# Fitting a nanobody to an acidic helix and a strand edge

How can a binder grip a surface that is crowded with negative charge and offers only small nonpolar patches? This site on a BON domain-containing protein from Streptosporangiales sets a glutamate-rich helix beside a strand with backbone groups available for pairing. Carboxylates and backbone groups are costly to take out of water, so a binder that covers them needs to supply hydrogen bonds in return.

Target sequence: MDIWDPPHYVAARVQRAIAEDERTNELGIKVDIRGDQLFLRGQVCEEDQRERVAEVAAEAAPGLVVHNEVICVAVGEPGEEELL

Starting nanobody (VHH): EVQLVESGGGVVQPGGSLRLSCAASGFTLSSSVMYWYRQAAGIERELIAYILIAGTTGYVDSVKGRFTISRDNSENTMYLQMNSLRAEDTGLYYCARLPRGLYSVNPSPSLAEHWGQGTLVTVSS

In silico complex, binder last:
């Protein structure tokens, strides 16, 4: 019986939750836990994917604060040079 | 400047309903994780509900099934519909946001970036 999960077990649980969620299961997301902090790293093509990964992680590790360091790399065409 | 303004509090009898509002300015409400907290006299603020950026909601057990968090992005306003109110729901209700890039389903109050002044709910028998 464990009162506390060790950090590597929590990381595996979060990675499994990401892999099992249909919205995030094909993303190469790395999970790193430092104390009560959880860091997500990787690259995605859309901001919605970036947000979904963080939500899945937060729900899978409710005792941790999730830092979403996943980078959204837009796969876009050159041609939008100006801001609105 | 970022501001949050709570409203809609009042005095109600047990079993009654209230709808609280959290009007946001200085940022787009749907781009932040938003929270409702409440504080009874002499007690630390407690999280009661959250709404994530994609719209997923969650609640603490003591309010689940009675309270509903929602938002109206066109009004830049978040709501808390409170039904079946009990004396233990009495307290000052706050809305809050986390800094961009942080996610938690149970953040400590010190992690929240901005707060309103609160709106008082009194449930008296």
């Amino acid at each position: 019986m464990d009162i506390w999960d060790p950090p590597h077990y929590v990381a595996a649980r979060v990675q499994r939750a990401i892999a099992e969620d249909e919205r995030t299961n094909e993303l190469g997301i790395k999970v790193d836990i430092r104390g009560d902090q959880l860091f997500l790293r990787g690259q995605v093509c859309e901001e919605d994917q970036r947000e979904r990964v963080a939500e899945v992680a937060a729900e899978a590790a409710p005792g941790l604060v999730v830092h979403n360091e996943v980078i959204c790399v837009a796969v876009g065409e050159p041609g939008e040079e100006e801001l609105l | 400047e970022v501001q949050l303004v709570e409203s809609g509090g009042g005095v109600v009898q047990p079993g009654g309903s209230l709808r609280l509002s959290c009007a946001a300015s200085g940022f787009t409400l749907s781009s932040s994780v938003m929270y409702w907290y409440r504080q009874a006299a002499g007690i630390e603020r407690e999280l009661i509900a959250y709404i994530l950026i994609a719209g997923t909601t969650g609640y603490v057990d003591s309010v689940k099934g009675r309270f509903t968090i929602s938002r109206d992005n066109s009004e830049n306003t978040m709501y808390l519909q409170m039904n079946s109110l009990r004396a233990e729901d009495t307290g000052l209700y706050y809305c809050a946001r986390l800094p961009r890039g942080l996610y938690s389903v149970n953040p400590s109050p010190s992690l929240a970036e901005h707060w309103g002044q609160g709106t008082l709910v009194t449930v008296s028998s």

All structures and binding outcomes here are computed predictions, not measurements. Residues are numbered sequentially along each chain, not by an antibody scheme.

At the start, the binder's CDR2 loop lies against target helix residues E51 and E55. In CDR3, binder G101 and Y103 form backbone hydrogen bonds with target strand residues N68 and V66. Each step makes one replacement in the best design so far.

## Step 1: S to I at position 104

Q: Binder S104, in CDR3, only grazes target A58 and L64. What does a larger, nonpolar isoleucine do here?

A: Predicted binding is much weaker, and serine stays. No reliable bound arrangement emerges. Isoleucine branches next to the backbone and may crowd the loop where it meets the target strand.

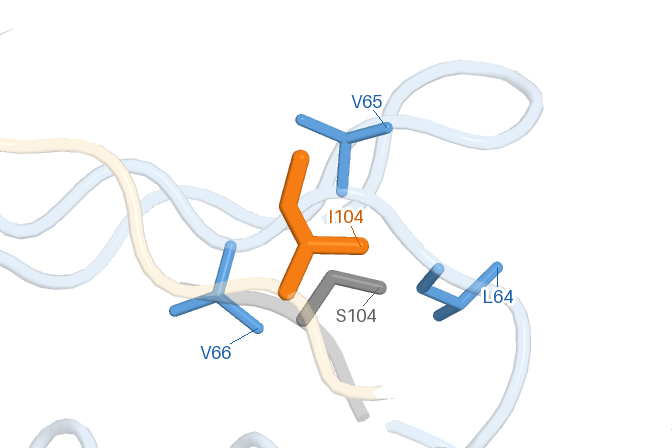
S to I at position 104 near target L64, V65 and V66, with the old side chain gray, the new one orange and target residues blue. Dashes in these pictures mark polar contacts in a single prediction; the text follows the consensus of the predictions, so the two can differ.

## Step 2: L to F at position 102

Q: Binder L102, in CDR3, rests against target H67. How does an aromatic phenylalanine compare?

A: The replacement is predicted to be very harmful, so leucine remains. The binder cannot be placed with confidence. A rigid ring may fit beside the strand less easily than leucine does.

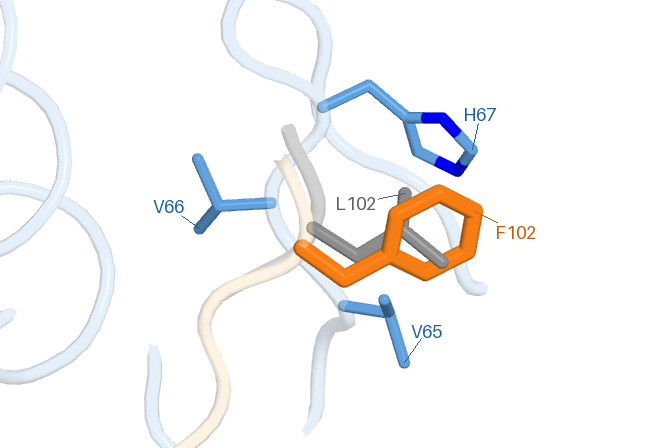
L to F at position 102, with target V65, V66 and H67.

## Step 3: Y to W at position 103

Q: Binder Y103, in CDR3, hydrogen-bonds to target E51, lies against target A54, E55 and N68, and pairs with the target V66 backbone. What happens with tryptophan?

A: This is expected to be a much weaker binder, and tyrosine is retained. The complex has no dependable geometry. Tryptophan is bulkier and lacks the hydroxyl, so it probably cannot bridge helix and strand in the same way.

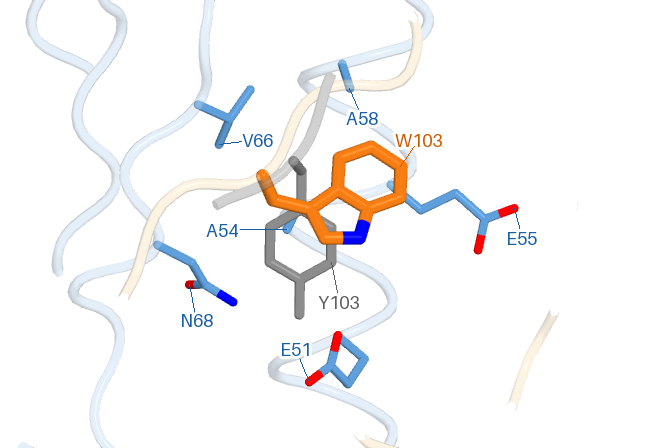
Y to W at position 103, with target E51, A54, E55, A58, V66 and N68.

## Step 4: Y to N at position 103

Q: The same tyrosine spans from target V66 on the strand to target E51 on the helix. How does a small, polar asparagine fare?

A: Predicted binding is weaker, so tyrosine stays. The binder's placement is uncertain. Asparagine can form hydrogen bonds, but it is probably too short to fill the space the ring occupies.

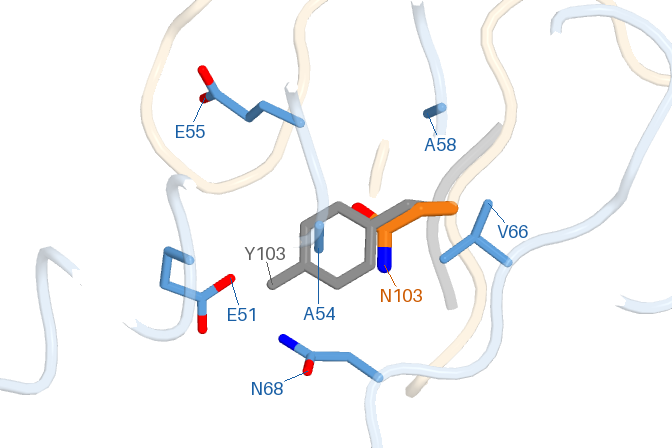
Y to N at position 103, with target E51, A54, E55, A58, V66 and N68.

## Step 5: L to F at position 52

Q: Binder L52, in CDR2, leans on target E55. What follows when it becomes phenylalanine?

A: The replacement is expected to enhance affinity greatly and is carried forward. F52 covers both target E55 and A58, and binder T56 gains a hydrogen bond to E55. That glutamate loses its backbone hydrogen bond from binder I53 and its packing with binder Y103. A broad ring lying over the alanine and the glutamate's carbon chain, together with the new bond, plausibly outweighs these losses.

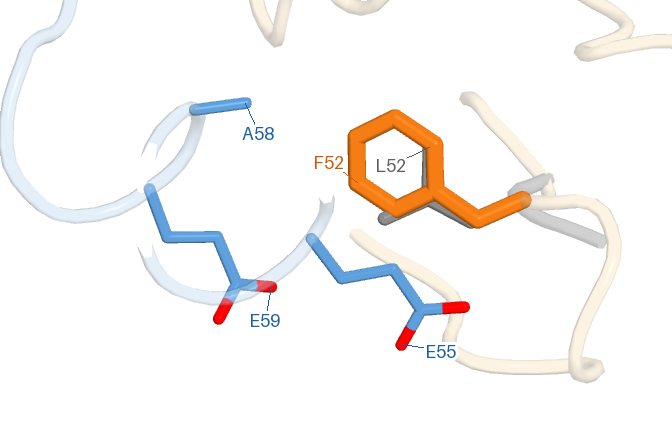
L to F at position 52, with target E55, A58 and E59.

## Step 6: Y to H at position 103

Q: Binder Y103 now touches target A54 and N68 and still bonds to target E51 and V66. What does histidine, a smaller polar ring, do?

A: Predicted binding is far weaker, and the replacement is dropped. H103 keeps both hydrogen bonds and the contact with target A54, but no longer packs against target N68. This suggests that tyrosine's size and shape matter alongside its hydrogen bonds.

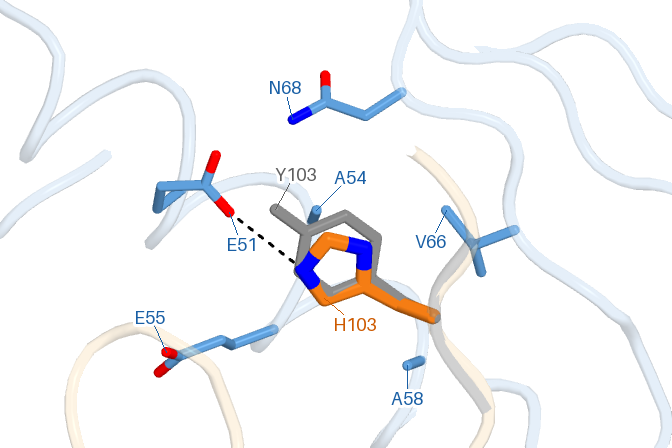
Y to H at position 103, with target E51, A54, E55, A58, V66 and N68.

## Step 7: T to N at position 56

Q: Binder T56, in CDR2, hydrogen-bonds to target E55. What is the effect of asparagine?

A: It is predicted to be harmless but no real gain, so threonine stays. N56 also bonds to target E55, suggesting that either a hydroxyl or an amide can serve as the donor.

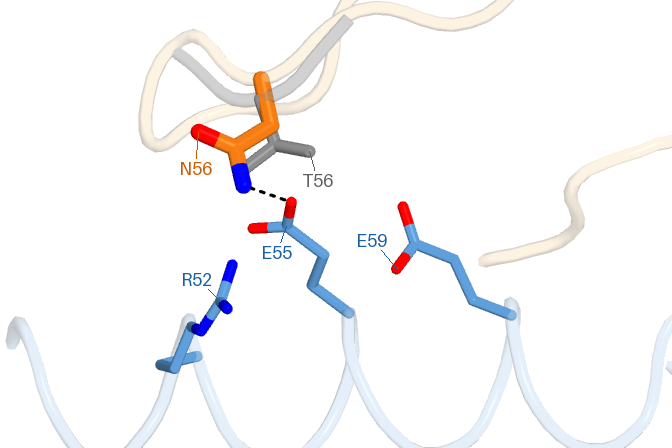
T to N at position 56, with target R52, E55 and E59.

## Step 8: L to Y at position 102

Q: In the best design so far, binder L102 sits against target V65 and H67. How does tyrosine fare there?

A: It is expected to reduce affinity, and leucine is kept. Y102 touches the same two residues, so the contacts alone do not explain the drop. A flat ring may match this surface less closely.

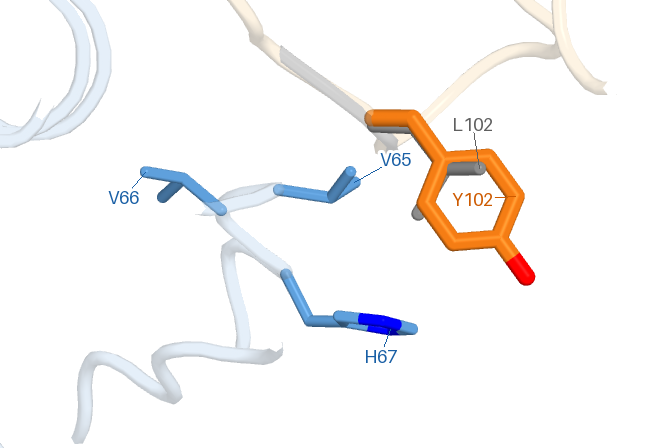
L to Y at position 102, with target V65, V66 and H67.

## Step 9: F to K at position 52

Q: Binder F52 covers target E55 and A58 on the acidic helix. What does a positively charged lysine do in its place?

A: The result is expected to be a far weaker binder, and F52 remains. No trustworthy docking arrangement appears. Opposite charge apparently cannot make up for the ring's packing, perhaps because an exposed lysine is already well satisfied by water.

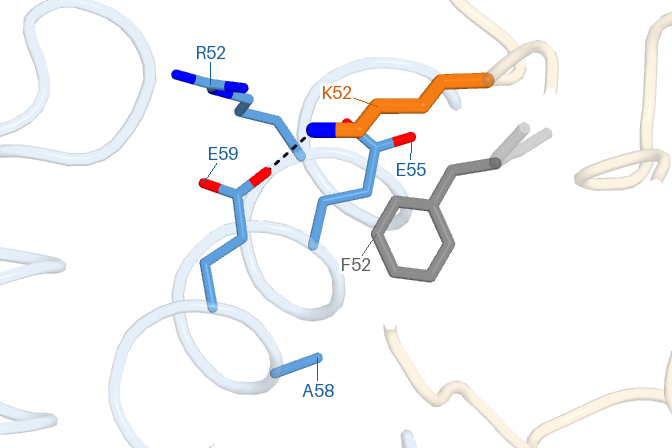
F to K at position 52, with target R52, E55, A58 and E59.

## Step 10: L to F at position 102, with F52 present

Q: Binder L102 contacts target V65 and H67. How does phenylalanine compare now that CDR2 has changed?

A: It is predicted to be harmful, though less severely than in step 2, and leucine stays. This time the ring settles against target V65 and H67. As with tyrosine, the partners are unchanged, so a poorer shape match is only a guess.

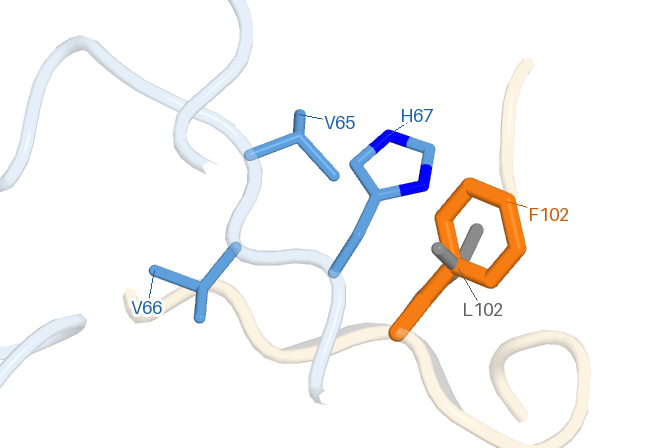
L to F at position 102, with target V65, V66 and H67.

## Step 11: I to P at position 53

Q: Binder I53, in CDR2, lies against target E51. What happens when proline takes its place?

A: Predicted binding is stronger, and P53 joins the best design so far. Proline hardly reaches target E51, so added contact is not the explanation. Its ring restricts the backbone and may hold CDR2 in a suitable shape. Proline has no backbone NH, but this position's backbone bond to target E55 is already gone after step 5.

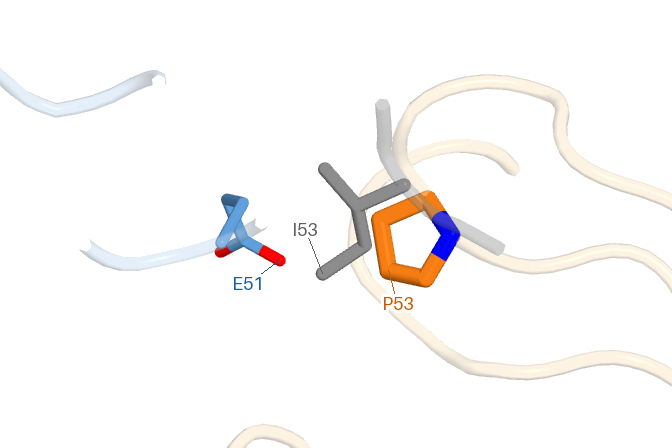
I to P at position 53, with target E51.

## Step 12: V to S at position 33

Q: Binder V33, in CDR1, makes no consistent contact with the target. What comes of changing it to serine?

A: The replacement is predicted to be helpful and is kept. S33 has no lasting target contact either, but CDR2 gains some. Binder Y50 hydrogen-bonds to target E59, while binder F52 and P53 settle against target A58 and E51, respectively. A smaller neighbor may let that loop seat better on the helix.

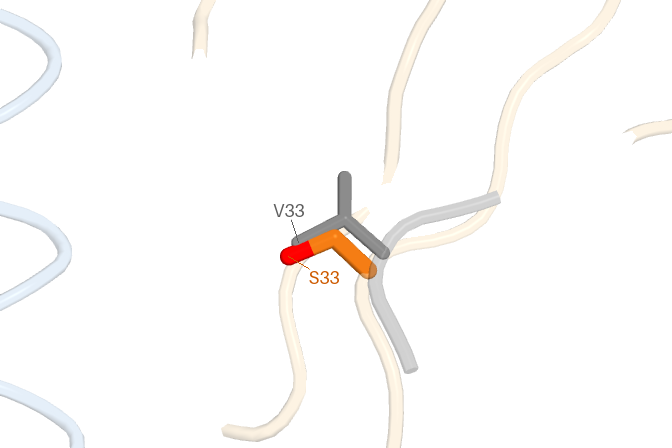
V to S at position 33, with no target residue close enough to be drawn.

## Step 13: S to P at position 104

Q: Binder S104 still just brushes target A58 and L64. What does proline do at this point in CDR3?

A: It is expected to reduce affinity sharply, so serine remains. The binder finds no convincing position on the target. Proline may force a backbone shape that disturbs the pairing of neighboring binder Y103 with the target strand.

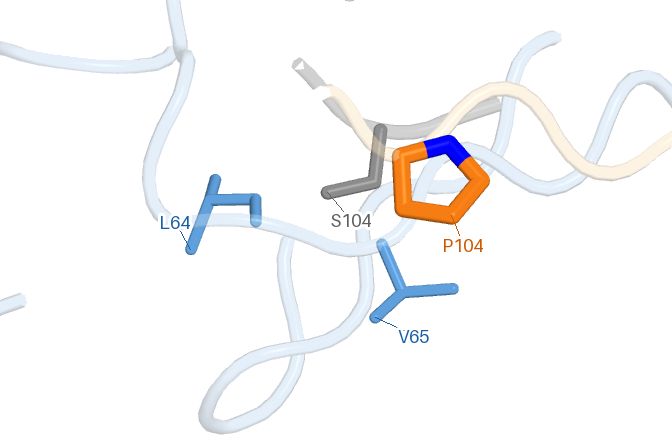
S to P at position 104, with target L64 and V65.

## Step 14: A to E at position 54

Q: The binder's own A54, in CDR2, bonds through its backbone to target E55. How does glutamate fare here?

A: Predicted binding is much weaker, and alanine stays. Binder E54 keeps the backbone bond and presses against target D48, E51 and E55, bringing its negative charge close to the first two. Binder T56 loses its backbone bond to target E55 and its packing against target E55 and E59. Charge repulsion probably outweighs the added contact and shifts the loop.

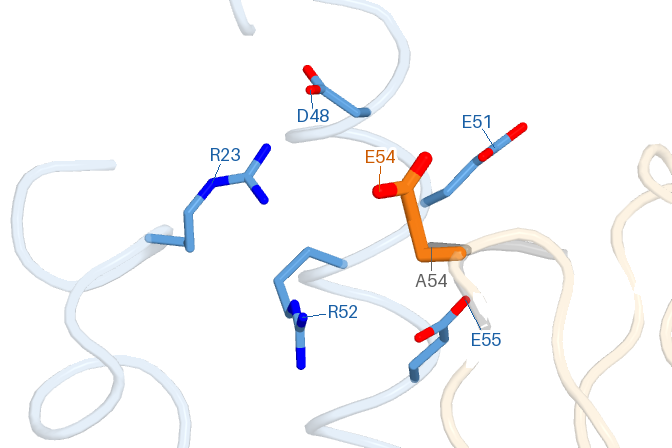
A to E at position 54, with target R23, D48, E51, R52 and E55.

## Step 15: S to M at position 104

Q: Binder S104 makes only glancing contact with target A58 and L64. What about a long, flexible methionine?

A: This is expected to be a weaker binder, so serine is retained. M104 lies along target G63, L64 and V65, but binder V105 loses its contact with target A58. Making room for methionine may pull the loop off the helix. With the isoleucine and proline results, this points to a need for a small, adaptable residue.

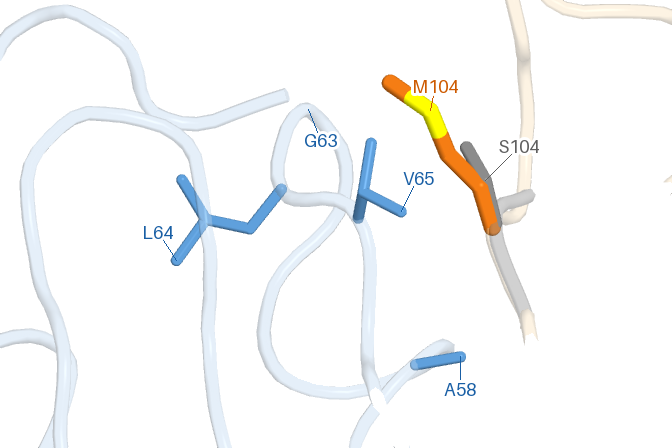
S to M at position 104, with target A58, G63, L64 and V65.

## Step 16: P to Y at position 53

Q: Binder P53 now rests against target E51. What is the effect of tyrosine?

A: It is predicted to be very harmful, and proline stays. Y53 still touches target E51, but binder T56 loses its backbone bond and packing with target E55. Trading a compact, constrained residue for a bulky one probably alters how CDR2 sits.

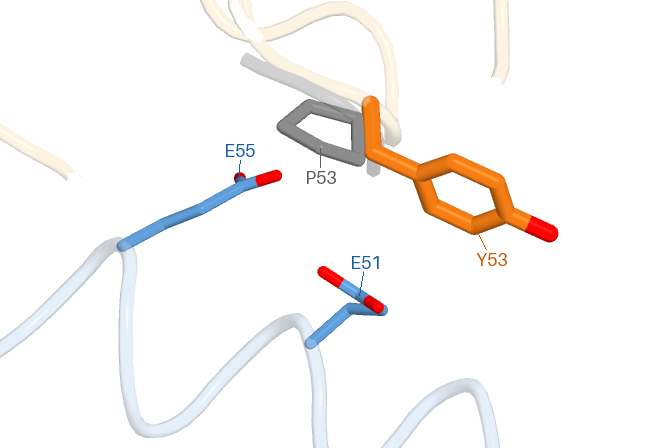
P to Y at position 53, with target E51 and E55.

## Step 17: A to S at position 54

Q: Binder A54 holds target E55 through a backbone hydrogen bond. What happens when serine adds a hydroxyl?

A: The replacement is expected to reduce affinity and is not kept. S54 retains the backbone bond and adds a side-chain bond to target E55. However, binder F52 and P53 lose their packing against target A58 and E51, and binder T56 loses its backbone bond to target E55. The new bond seems to come at the expense of the whole loop's fit.

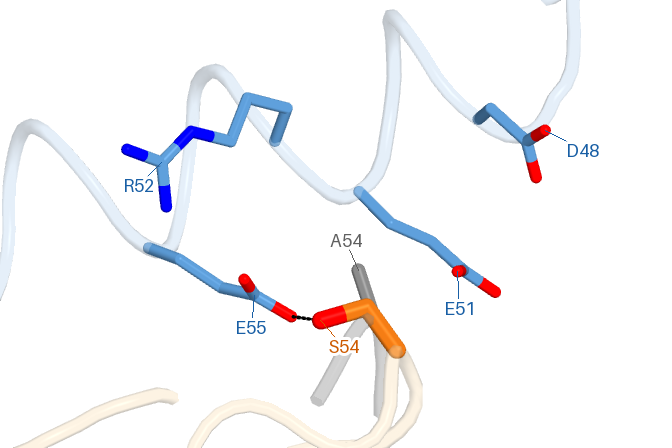
A to S at position 54, with target D48, E51, R52 and E55.

## Step 18: F to I at position 52

Q: Binder F52 lies across target E55 and A58. How does isoleucine, also nonpolar, compare?

A: Predicted binding is far weaker, so phenylalanine remains. The modelled complex is too uncertain to read contacts from. Since leucine, lysine and isoleucine all trail phenylalanine, the ring's reach and flat face probably matter more than nonpolar character alone.

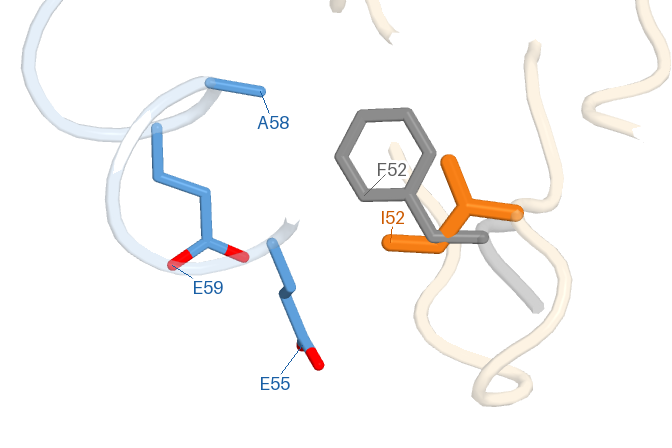
F to I at position 52, with target E55, A58 and E59.

## Step 19: Y to R at position 103

Q: Binder Y103 bonds to target E51 and the target V66 backbone, and now touches target A54, E55 and N68. What does arginine do beside these glutamates?

A: This is expected to be a much weaker binder, and tyrosine stays. No well-defined complex results. Arginine could in principle pair with a glutamate, but its flexible chain probably cannot reproduce the tyrosine ring's fit between helix and strand.

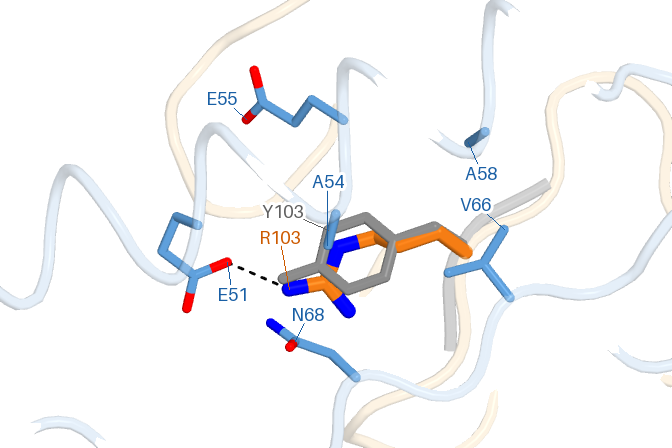
Y to R at position 103, with target E51, A54, E55, A58, V66 and N68.

## What this target wants from a binder

The best design overall comes from step 12. It carries L to F at position 52, I to P at position 53 and V to S at position 33, and its predicted binding is much stronger than that of the starting nanobody. Its interface is modelled with confidence.

Final sequence: EVQLVESGGGVVQPGGSLRLSCAASGFTLSSSSMYWYRQAAGIERELIAYIFPAGTTGYVDSVKGRFTISRDNSENTMYLQMNSLRAEDTGLYYCARLPRGLYSVNPSPSLAEHWGQGTLVTVSS

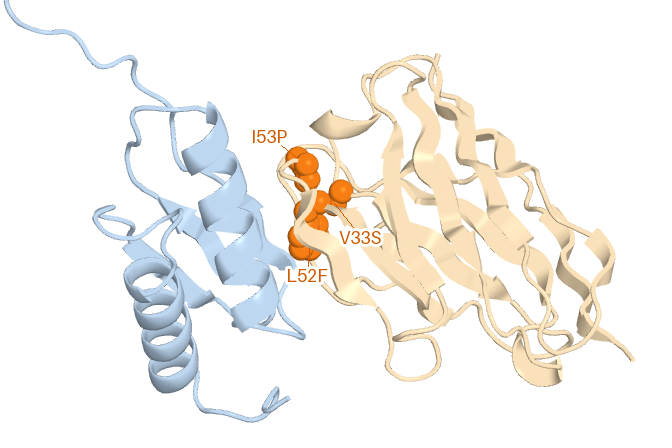
The whole final complex, with the target pale blue, the binder pale orange and the side chains that differ from the start as orange spheres.

On the helix, the predictions favor nonpolar packing surrounded by neutral hydrogen-bond donors. Binder position 52 does best with a phenylalanine ring over target E55 and A58, followed by a compact proline at 53 and a small alanine at 54. The backbones of binder A54 and T56 bond to target E55, as does the side chain at 56, where asparagine serves about as well. Binder Y50 bonds to target E59, and a small serine at binder position 33 appears to help indirectly.

Along the strand, the predictions favor the starting CDR3. Binder G101 and Y103 pair with the target backbone, and that tyrosine, which also reaches target E51, outperforms every alternative tried. Aliphatic side chains complete the grip: binder L102 on target V65 and H67, binder V105 on target A58, E59 and P62, and binder L111 on target V65.

In the binder, the predictions disfavor aromatic rings at 102, bulk or proline at 104, tyrosine at 53, and serine or especially a negative charge at 54. They also disfavor trading the rings at 52 and 103 for positive charges, despite the acidic surface. An added contact is not expected to pay off when it loosens the contacts around it.